The target is tRNA(adenine(34)) deaminase from Gammaproteobacteria, an enzyme that converts adenosine to inosine at the tRNA wobble position. The site is a mostly helical surface that mixes charged and nonpolar side chains and includes both ends of the chain.

Target sequence: MAQLNKKEREFLDLAYQEALLGLKEGGIPIGSILVVENKVRAKGRNKRIQEHSMIKHGETDCLENTRRKVLPEDLQRATLYTTLSPCSMCAGAILLHKIPRVIVGENKTFEQSELWLKQNQTEVIVVNQEKCIAMMLSFIRKNLKLWGEDIGLTEQQTLNKYKDLFQWI

The binder is a 118-residue nanobody that starts as: QVQLVETGGGLVQAGGSLRLSCATSGFNIRNSVMGWYRQAPGKERELVASIFLKDITIYADSVKGRFTISRDNAKNTISLEMNSLKPDDTAVYYCNIWDIDRPDEVNWGQGTQVTVSS

The two are predicted to dock like this:
Amino acid sequence: MAQLNKKEREFLDLAYQEALLGLKEGGIPIGSILVVENKVRAKGRNKRIQEHSMIKHGETDCLENTRRKVLPEDLQRATLYTTLSPCSMCAGAILLHKIPRVIVGENKTFEQSELWLKQNQTEVIVVNQEKCIAMMLSFIRKNLKLWGEDIGLTEQQTLNKYKDLFQWI
Amino acid sequence: QVQLVETGGGLVQAGGSLRLSCATSGFNIRNSVMGWYRQAPGKERELVASIFLKDITIYADSVKGRFTISRDNAKNTISLEMNSLKPDDTAVYYCNIWDIDRPDEVNWGQGTQVTVSS
Repeated sequence: MAQLNKKEREFLDLAYQEALLGLKEGGIPIGSILVVENKVRAKGRNKRIQEHSMIKHGETDCLENTRRKVLPEDLQRATLYTTLSPCSMCAGAILLHKIPRVIVGENKTFEQSELWLKQNQTEVIVVNQEKCIAMMLSFIRKNLKLWGEDIGLTEQQTLNKYKDLFQWI
Repeated sequence: QVQLVETGGGLVQAGGSLRLSCATSGFNIRNSVMGWYRQAPGKERELVASIFLKDITIYADSVKGRFTISRDNAKNTISLEMNSLKPDDTAVYYCNIWDIDRPDEVNWGQGTQVTVSS
């Protein structure tokens, strides 16, 4: 069972708040928080729309926002909180920096790299919070083409992938 | 103006049943995702069951087949029917509600105690 202590729930909620900020900006609502020793060291959110970026997902934006001030010894004991299960690009960044632990808001709307992370000594804890699932599904339903672009699918491929899941909202 | 009130908790022997109810006011529950969570003494809060629009449900593995979440949109209530109760089900049970149109508002009830004696 995915049980979080109070501080972990608060940190995941901070990631959710980053996702909400992204949504209010007109962007894809995915947020991430990097934590070391119960201190927030960086925040990030998907910036595809806001910065015309193919690379700034929540996780990668979060890591870039450390501005080199979180060094390998801290990264190797960090927990990355993110509202959506990481894509392969973000999983690659997590593994490169040997981040040992990822807490994931939900993996119902997207899952790609959890096995790869687990096989390479990254603990992955998936909470599947209702608000994370519903927020992301609502976004995808209204923005099929944009979400498809962010995960490497055409609009039709995206519709085919999600049409049954839209029944959840 | 927004309220969630849990009822139906109590003391029950192992193997028994309880039905929890969550009365809501100030919400459009037809447009909301809702859930039951529980927190046992000395443990962290955990998801028990969620109900989405179109009544699609998710259950924690520990309660699957024993608990049933449901809602009554006309009465603005959410229920958790708990059967075959075990001492490990002892906890404070909370309902929560999340409105798709108000994504920054998460609302919790005050909780109701369930105690399962062996």

Numbering is sequential along each chain and follows no antibody scheme. All structures and binding effects here are computed predictions, not measurements.

Step 1. The binder's Phe52, in CDR2, rests against target Glu130, Ile133 and Trp168. Which word fits the predicted binding of the Phe52Arg variant: stronger or weaker?

Result: Weaker, by far, and the starting design stays. The variant cannot be placed reliably on the target. A flexible, charged side chain probably suits this largely nonpolar patch poorly, even with a glutamate nearby.

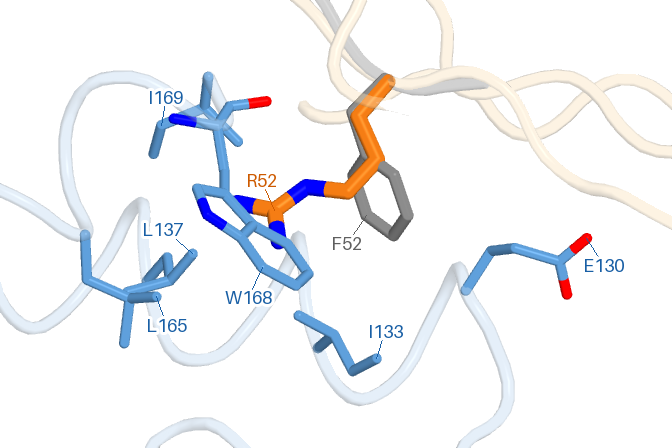
Phe52Arg is overlaid on the earlier pose, with the old side chain gray, the new one orange, and target residues including Glu130, Ile133 and Trp168 blue. Each close-up shows one of several predicted models, with close polar atoms joined by dashes; a bond that most other predictions lack is treated as absent in the text.

Step 2. In CDR3, the binder's Ile100 touches target Ile169. Would the binder be expected to bind better or worse after Ile100Val?

Result: Worse, so isoleucine stays. No dependable bound structure emerges. Valine is a carbon shorter and may fill the space less well.

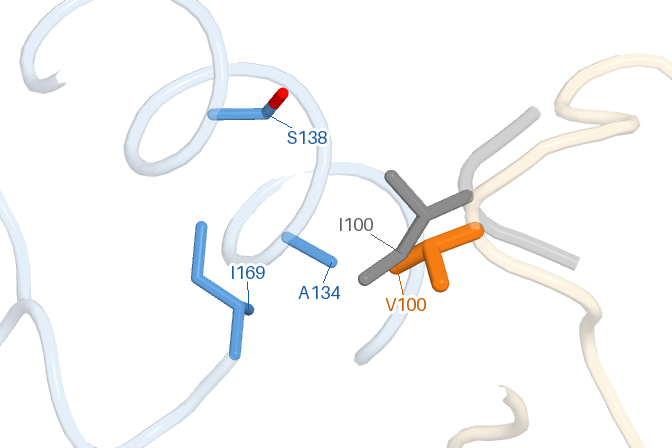
Ile100Val is shown with target Ala134, Ser138 and Ile169.

Step 3. The binder's Trp98, in CDR3, hydrogen-bonds to target Tyr16 and lies against Lys131, Ala134 and Met135. Does Trp98Phe give the target a stronger predicted partner than the best design so far?

Result: Yes, a stronger partner, and the mutation is carried forward. Phe98 gives up the hydrogen bond and contacts target Glu130, Lys131 and Ala134, while binder Asp104 replaces Pro103 against target Leu20. The smaller ring may sit more comfortably on the helix.

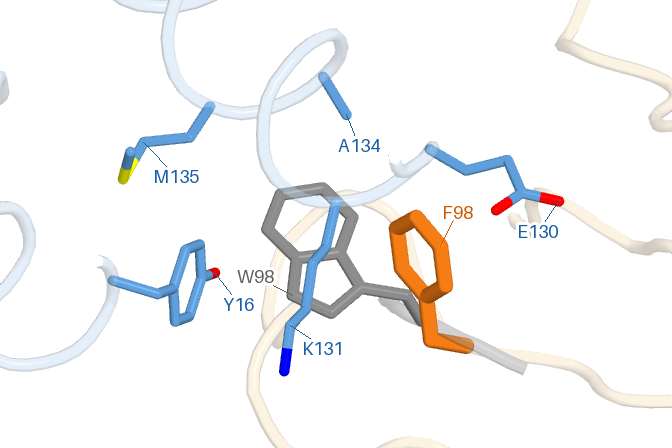
Trp98Phe is shown with target Tyr16, Glu130, Lys131, Ala134 and Met135.

Step 4. The binder's Pro103, in CDR3, only grazes target Tyr16 and Lys131. Is the Pro103Leu variant predicted to bind more tightly than the best design so far?

Result: No, about as tightly, and proline stays. Leucine reaches target Leu20 and Met135, and binder Ala60 meets target Met1. However, binder Phe98, Ile100 and Asp104 lose their packing against target Glu130, Ala134 and Leu20, respectively, so gains and losses plausibly cancel.

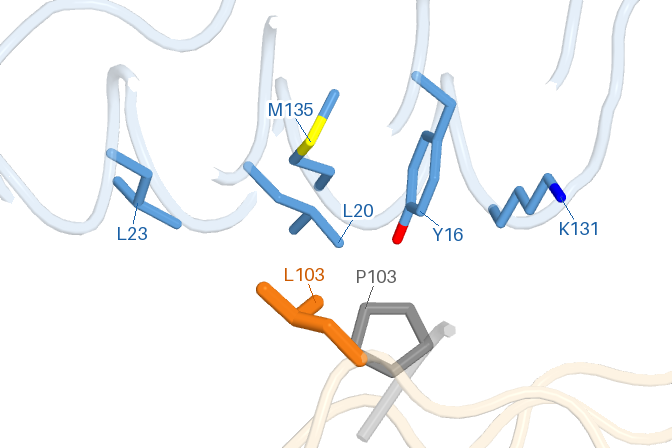
Pro103Leu is shown with target Tyr16, Leu20, Lys131 and Met135.

Step 5. In CDR2, the binder's Ile56 leans on target Gln167 and Trp168. Is modelled binding stronger or weaker with Ile56Leu?

Result: Much stronger, and the mutation is kept. The binder shifts, and Leu56 contacts target Lys108 and Trp168. Binder Asn31 and Asp101 gain hydrogen bonds to target Arg141 and Ser138, respectively, and binder Ile100 meets target Leu137. Binder Val33 leaves target Glu130, and binder Glu44 leaves target Leu4 and Asn5. Leucine branches farther from the backbone, which may let the whole interface settle better.

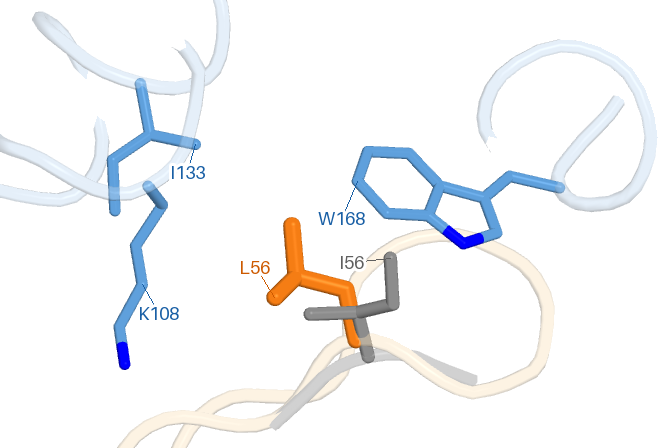
Ile56Leu is shown with target Lys108, Ile133 and Trp168, the old binder overlaid on the new pose.

Step 6. The binder's Leu56 now sits against target Lys108 and Trp168. Would predicted binding be better or worse after Leu56Tyr?

Result: Worse, so leucine stays. Tyrosine keeps target Trp168 but loses Lys108. Binder Lys54, Pro103 and Asp104 pick up target Ile169, Met135 and Leu20, respectively, but these gains apparently cannot offset a poorer fit of the bulky ring.

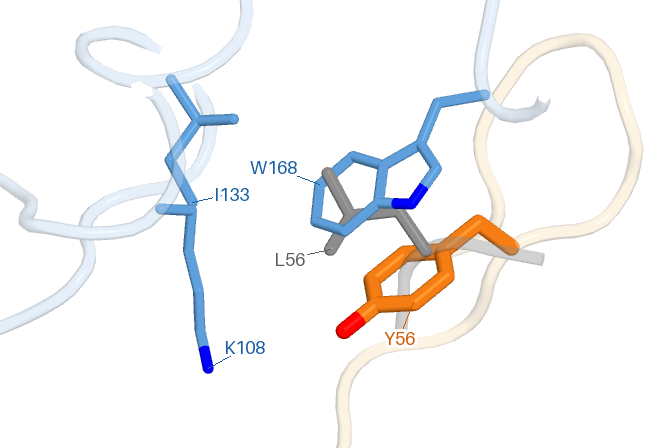
Leu56Tyr is shown with target Lys108, Ile133 and Trp168.

Step 7. The binder's Pro103 now rests on target Lys131. Can you tell whether Pro103Lys gives the target a stronger predicted partner?

Result: No, a far weaker one, and it is dropped. Its placement is uncertain. Since leucine is tolerated here in an earlier design, a positive charge near target Lys131 is a likelier cause than the loss of proline's rigidity.

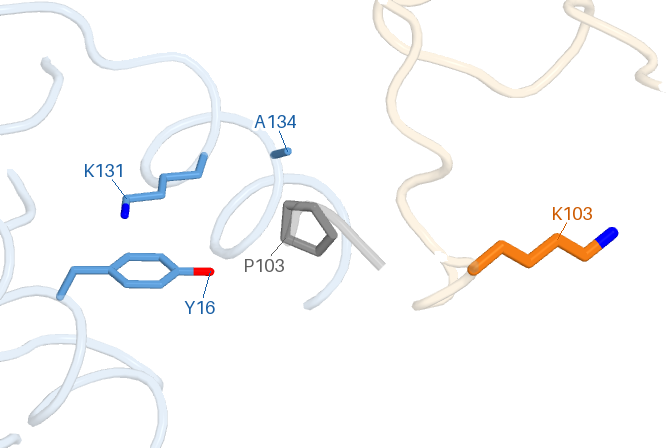
Pro103Lys is overlaid on the earlier pose beside target Tyr16, Lys131 and Ala134.

Step 8. The binder's Ile100 now contacts target Ala134 and Leu137. Is the Ile100Tyr variant expected to bind more tightly than the best design so far?

Result: No, far less tightly, and isoleucine stays. There is no trustworthy bound arrangement. The long, rigid side chain may not fit so close to the helix.

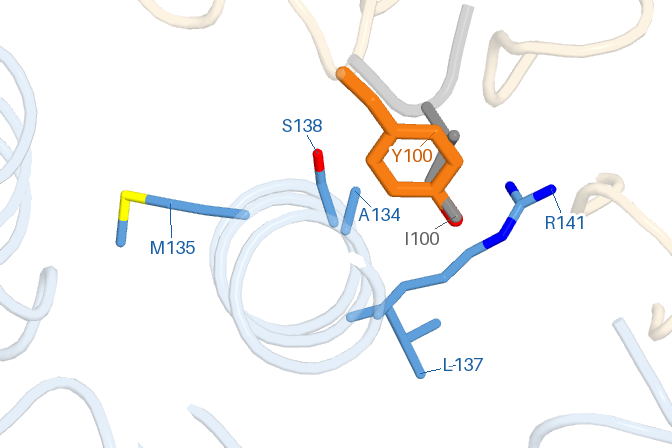
Ile100Tyr is shown with target Ala134, Leu137, Ser138 and Arg141.

Step 9. The binder's Phe98 lies against target Glu130 and Ala134. Pick the word for the Phe98Met variant's computed binding: stronger or weaker?

Result: Weaker, so phenylalanine stays. Methionine only brushes target Glu130, Lys131 and Ala134. Binder Leu53 gains target Leu137 and Phe166, and binder Ile100 gains target Ser138, while binder Pro103 loses target Lys131. A flat ring probably covers this surface better than a flexible chain.

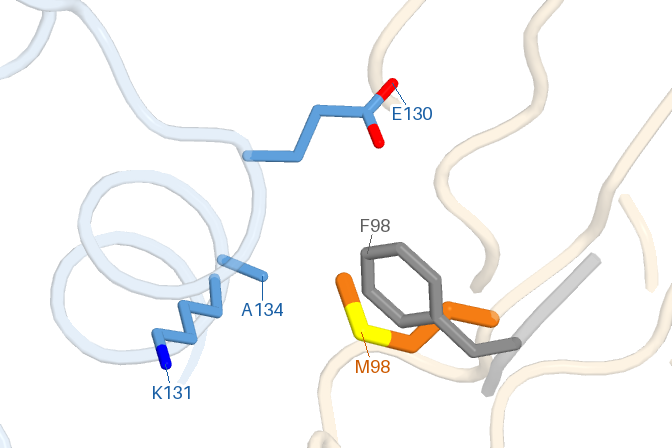
Phe98Met is shown with target Glu130, Lys131 and Ala134.

Step 10. The binder's Phe52 now spans target Glu130, Ile133, Ala134 and Leu137. Should we expect better or worse binding after Phe52His?

Result: Far worse, and the mutation is discarded. The modelling settles on no reliable complex. Histidine keeps a ring, but is probably too small and polar for this patch.

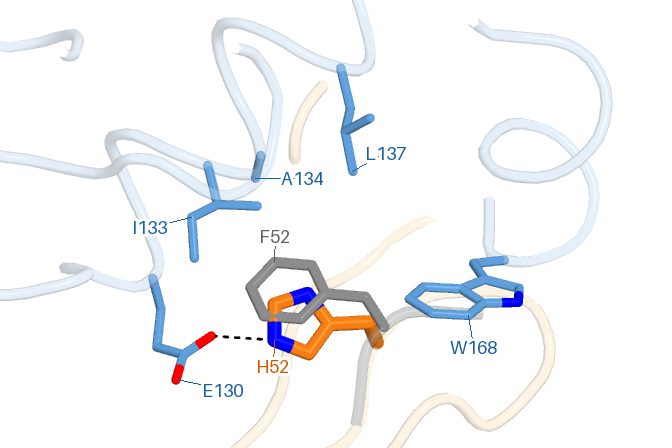
Phe52His is shown with target Glu130, Ile133, Ala134 and Leu137.

Step 11. The binder's Leu53, in CDR2, touches target Trp168 and Ile169. Does Leu53Val make a stronger predicted partner for the target?

Result: No, a far weaker one, so leucine stays. Valine still touches target Ile169, but has a backbone hydrogen bond with Trp168 in place of packing. Binder Asp101 loses its salt bridge to target Arg141, and binder Ser50 and Pro103 lose packing against target Glu130 and Lys131, respectively. The shorter side chain may disturb how the whole binder sits.

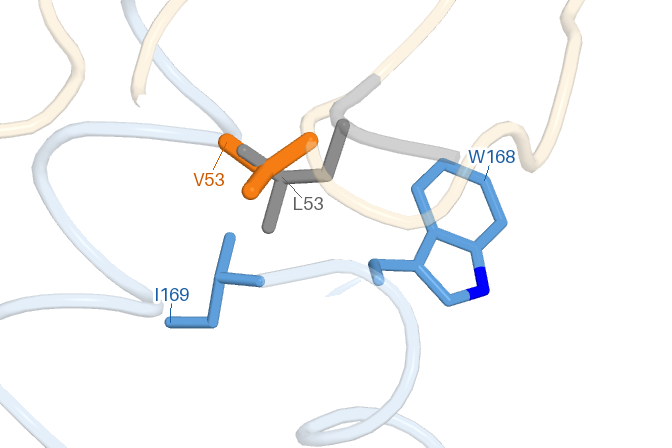
Leu53Val is shown with target Trp168 and Ile169, the old binder overlaid on the new pose.

Step 12. The binder's Phe52 covers target Glu130, Ile133, Ala134 and Leu137. Is the Phe52Leu variant modelled to bind more tightly than the best design so far?

Result: No, much less tightly, and phenylalanine stays. The variant has no convincing placement. Nonpolar character alone seems insufficient, and the substitutions here together suggest a need for a broad nonpolar ring.

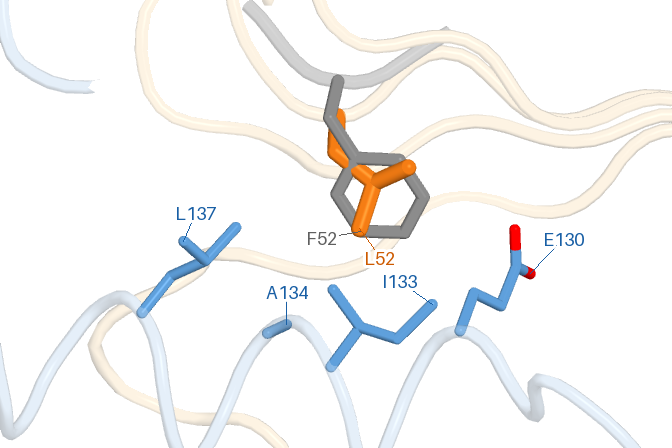
Phe52Leu is shown with target Glu130, Ile133, Ala134 and Leu137.

Step 13. In CDR3, the binder's Asp104 hydrogen-bonds to target Tyr16. Which describes predicted binding with Asp104Val: stronger or weaker?

Result: Far weaker, so aspartate stays. The bound structure is too uncertain to interpret. Valine's side chain cannot form the hydrogen bond, and it may also reshape the loop.

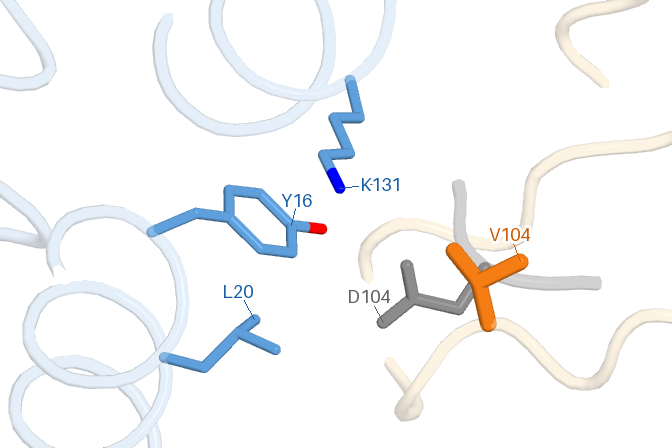
Asp104Val is shown with target Tyr16, Leu20 and Lys131.

Step 14. The binder's Asp55, in CDR2, makes only glancing contact with target Trp168. Would the binder be expected to bind better or worse after Asp55Arg?

Result: Better, and the mutation is carried forward. Arg55 lies against target Trp168, forms a backbone-to-backbone hydrogen bond with it, and hydrogen-bonds to the backbone of target Gln167. Arginine's length and hydrogen-bond donors probably help it hold the target's C-terminal end.

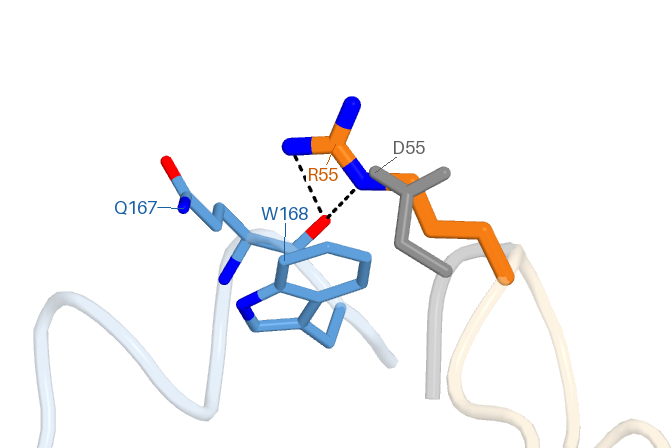
Asp55Arg is shown with target Gln167 and Trp168.

Step 15. The binder's Ile58, in CDR2, contacts target Lys108 and Ile133. Does Ile58Leu give the target a stronger predicted partner than the best design so far?

Result: No, a roughly equivalent one, and isoleucine stays. Leucine touches target Met1 instead, apparently an even trade.

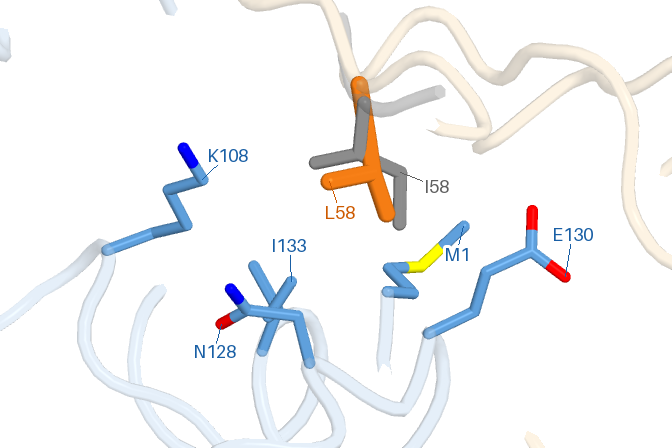
Ile58Leu is shown with target Met1, Lys108 and Ile133.

Step 16. The binder's Ile100 sits against target Ala134 and Leu137. Is the Ile100Phe variant predicted to bind more tightly than the best design so far?

Result: No, far less tightly, and it is set aside. No reliable placement is found. As tyrosine fares similarly, ring bulk is a likelier problem than tyrosine's hydroxyl.

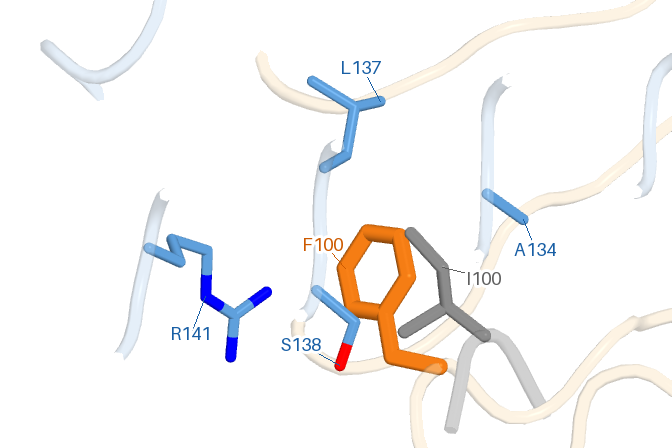
Ile100Phe is shown with target Ala134, Leu137, Ser138 and Arg141.

The best design overall combines Trp98Phe, Ile56Leu and Asp55Arg, and is predicted to bind far better than the start, with a confidently modelled interface.

Final sequence: QVQLVETGGGLVQAGGSLRLSCATSGFNIRNSVMGWYRQAPGKERELVASIFLKRLTIYADSVKGRFTISRDNAKNTISLEMNSLKPDDTAVYYCNIFDIDRPDEVNWGQGTQVTVSS

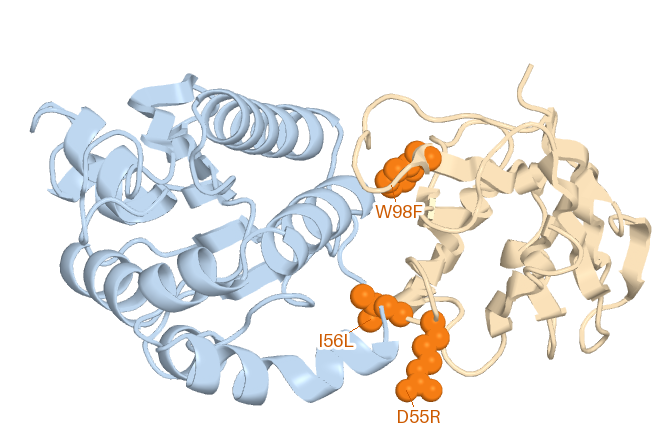
The whole final complex shows the target in pale blue and the binder in pale orange, with binder Arg55, Leu56 and Phe98 as orange spheres.

The predictions favor a binder that covers the target helix from Glu130 to Leu137 with closely fitted nonpolar side chains: phenylalanine at binder positions 52 and 98, and isoleucine at 100. Against target Gln167, Trp168 and Ile169, they favor a CDR2 with leucines at 53 and 56 and arginine at 55.

Polar contacts surround this core. Binder Tyr37 and Ser50 hydrogen-bond to target Glu130, and binder Asp101 forms salt bridges with target Arg141 and Lys142, though no step tests these directly. Aspartate is favored over valine at binder position 104, beside target Tyr16. Binder positions 58 and 103 accept leucine without gain.

In the binder, the predictions argue against arginine, histidine or leucine at 52, shortening 53 or 100 to valine, aromatic rings at 100, tyrosine at 56, methionine at 98 and lysine at 103.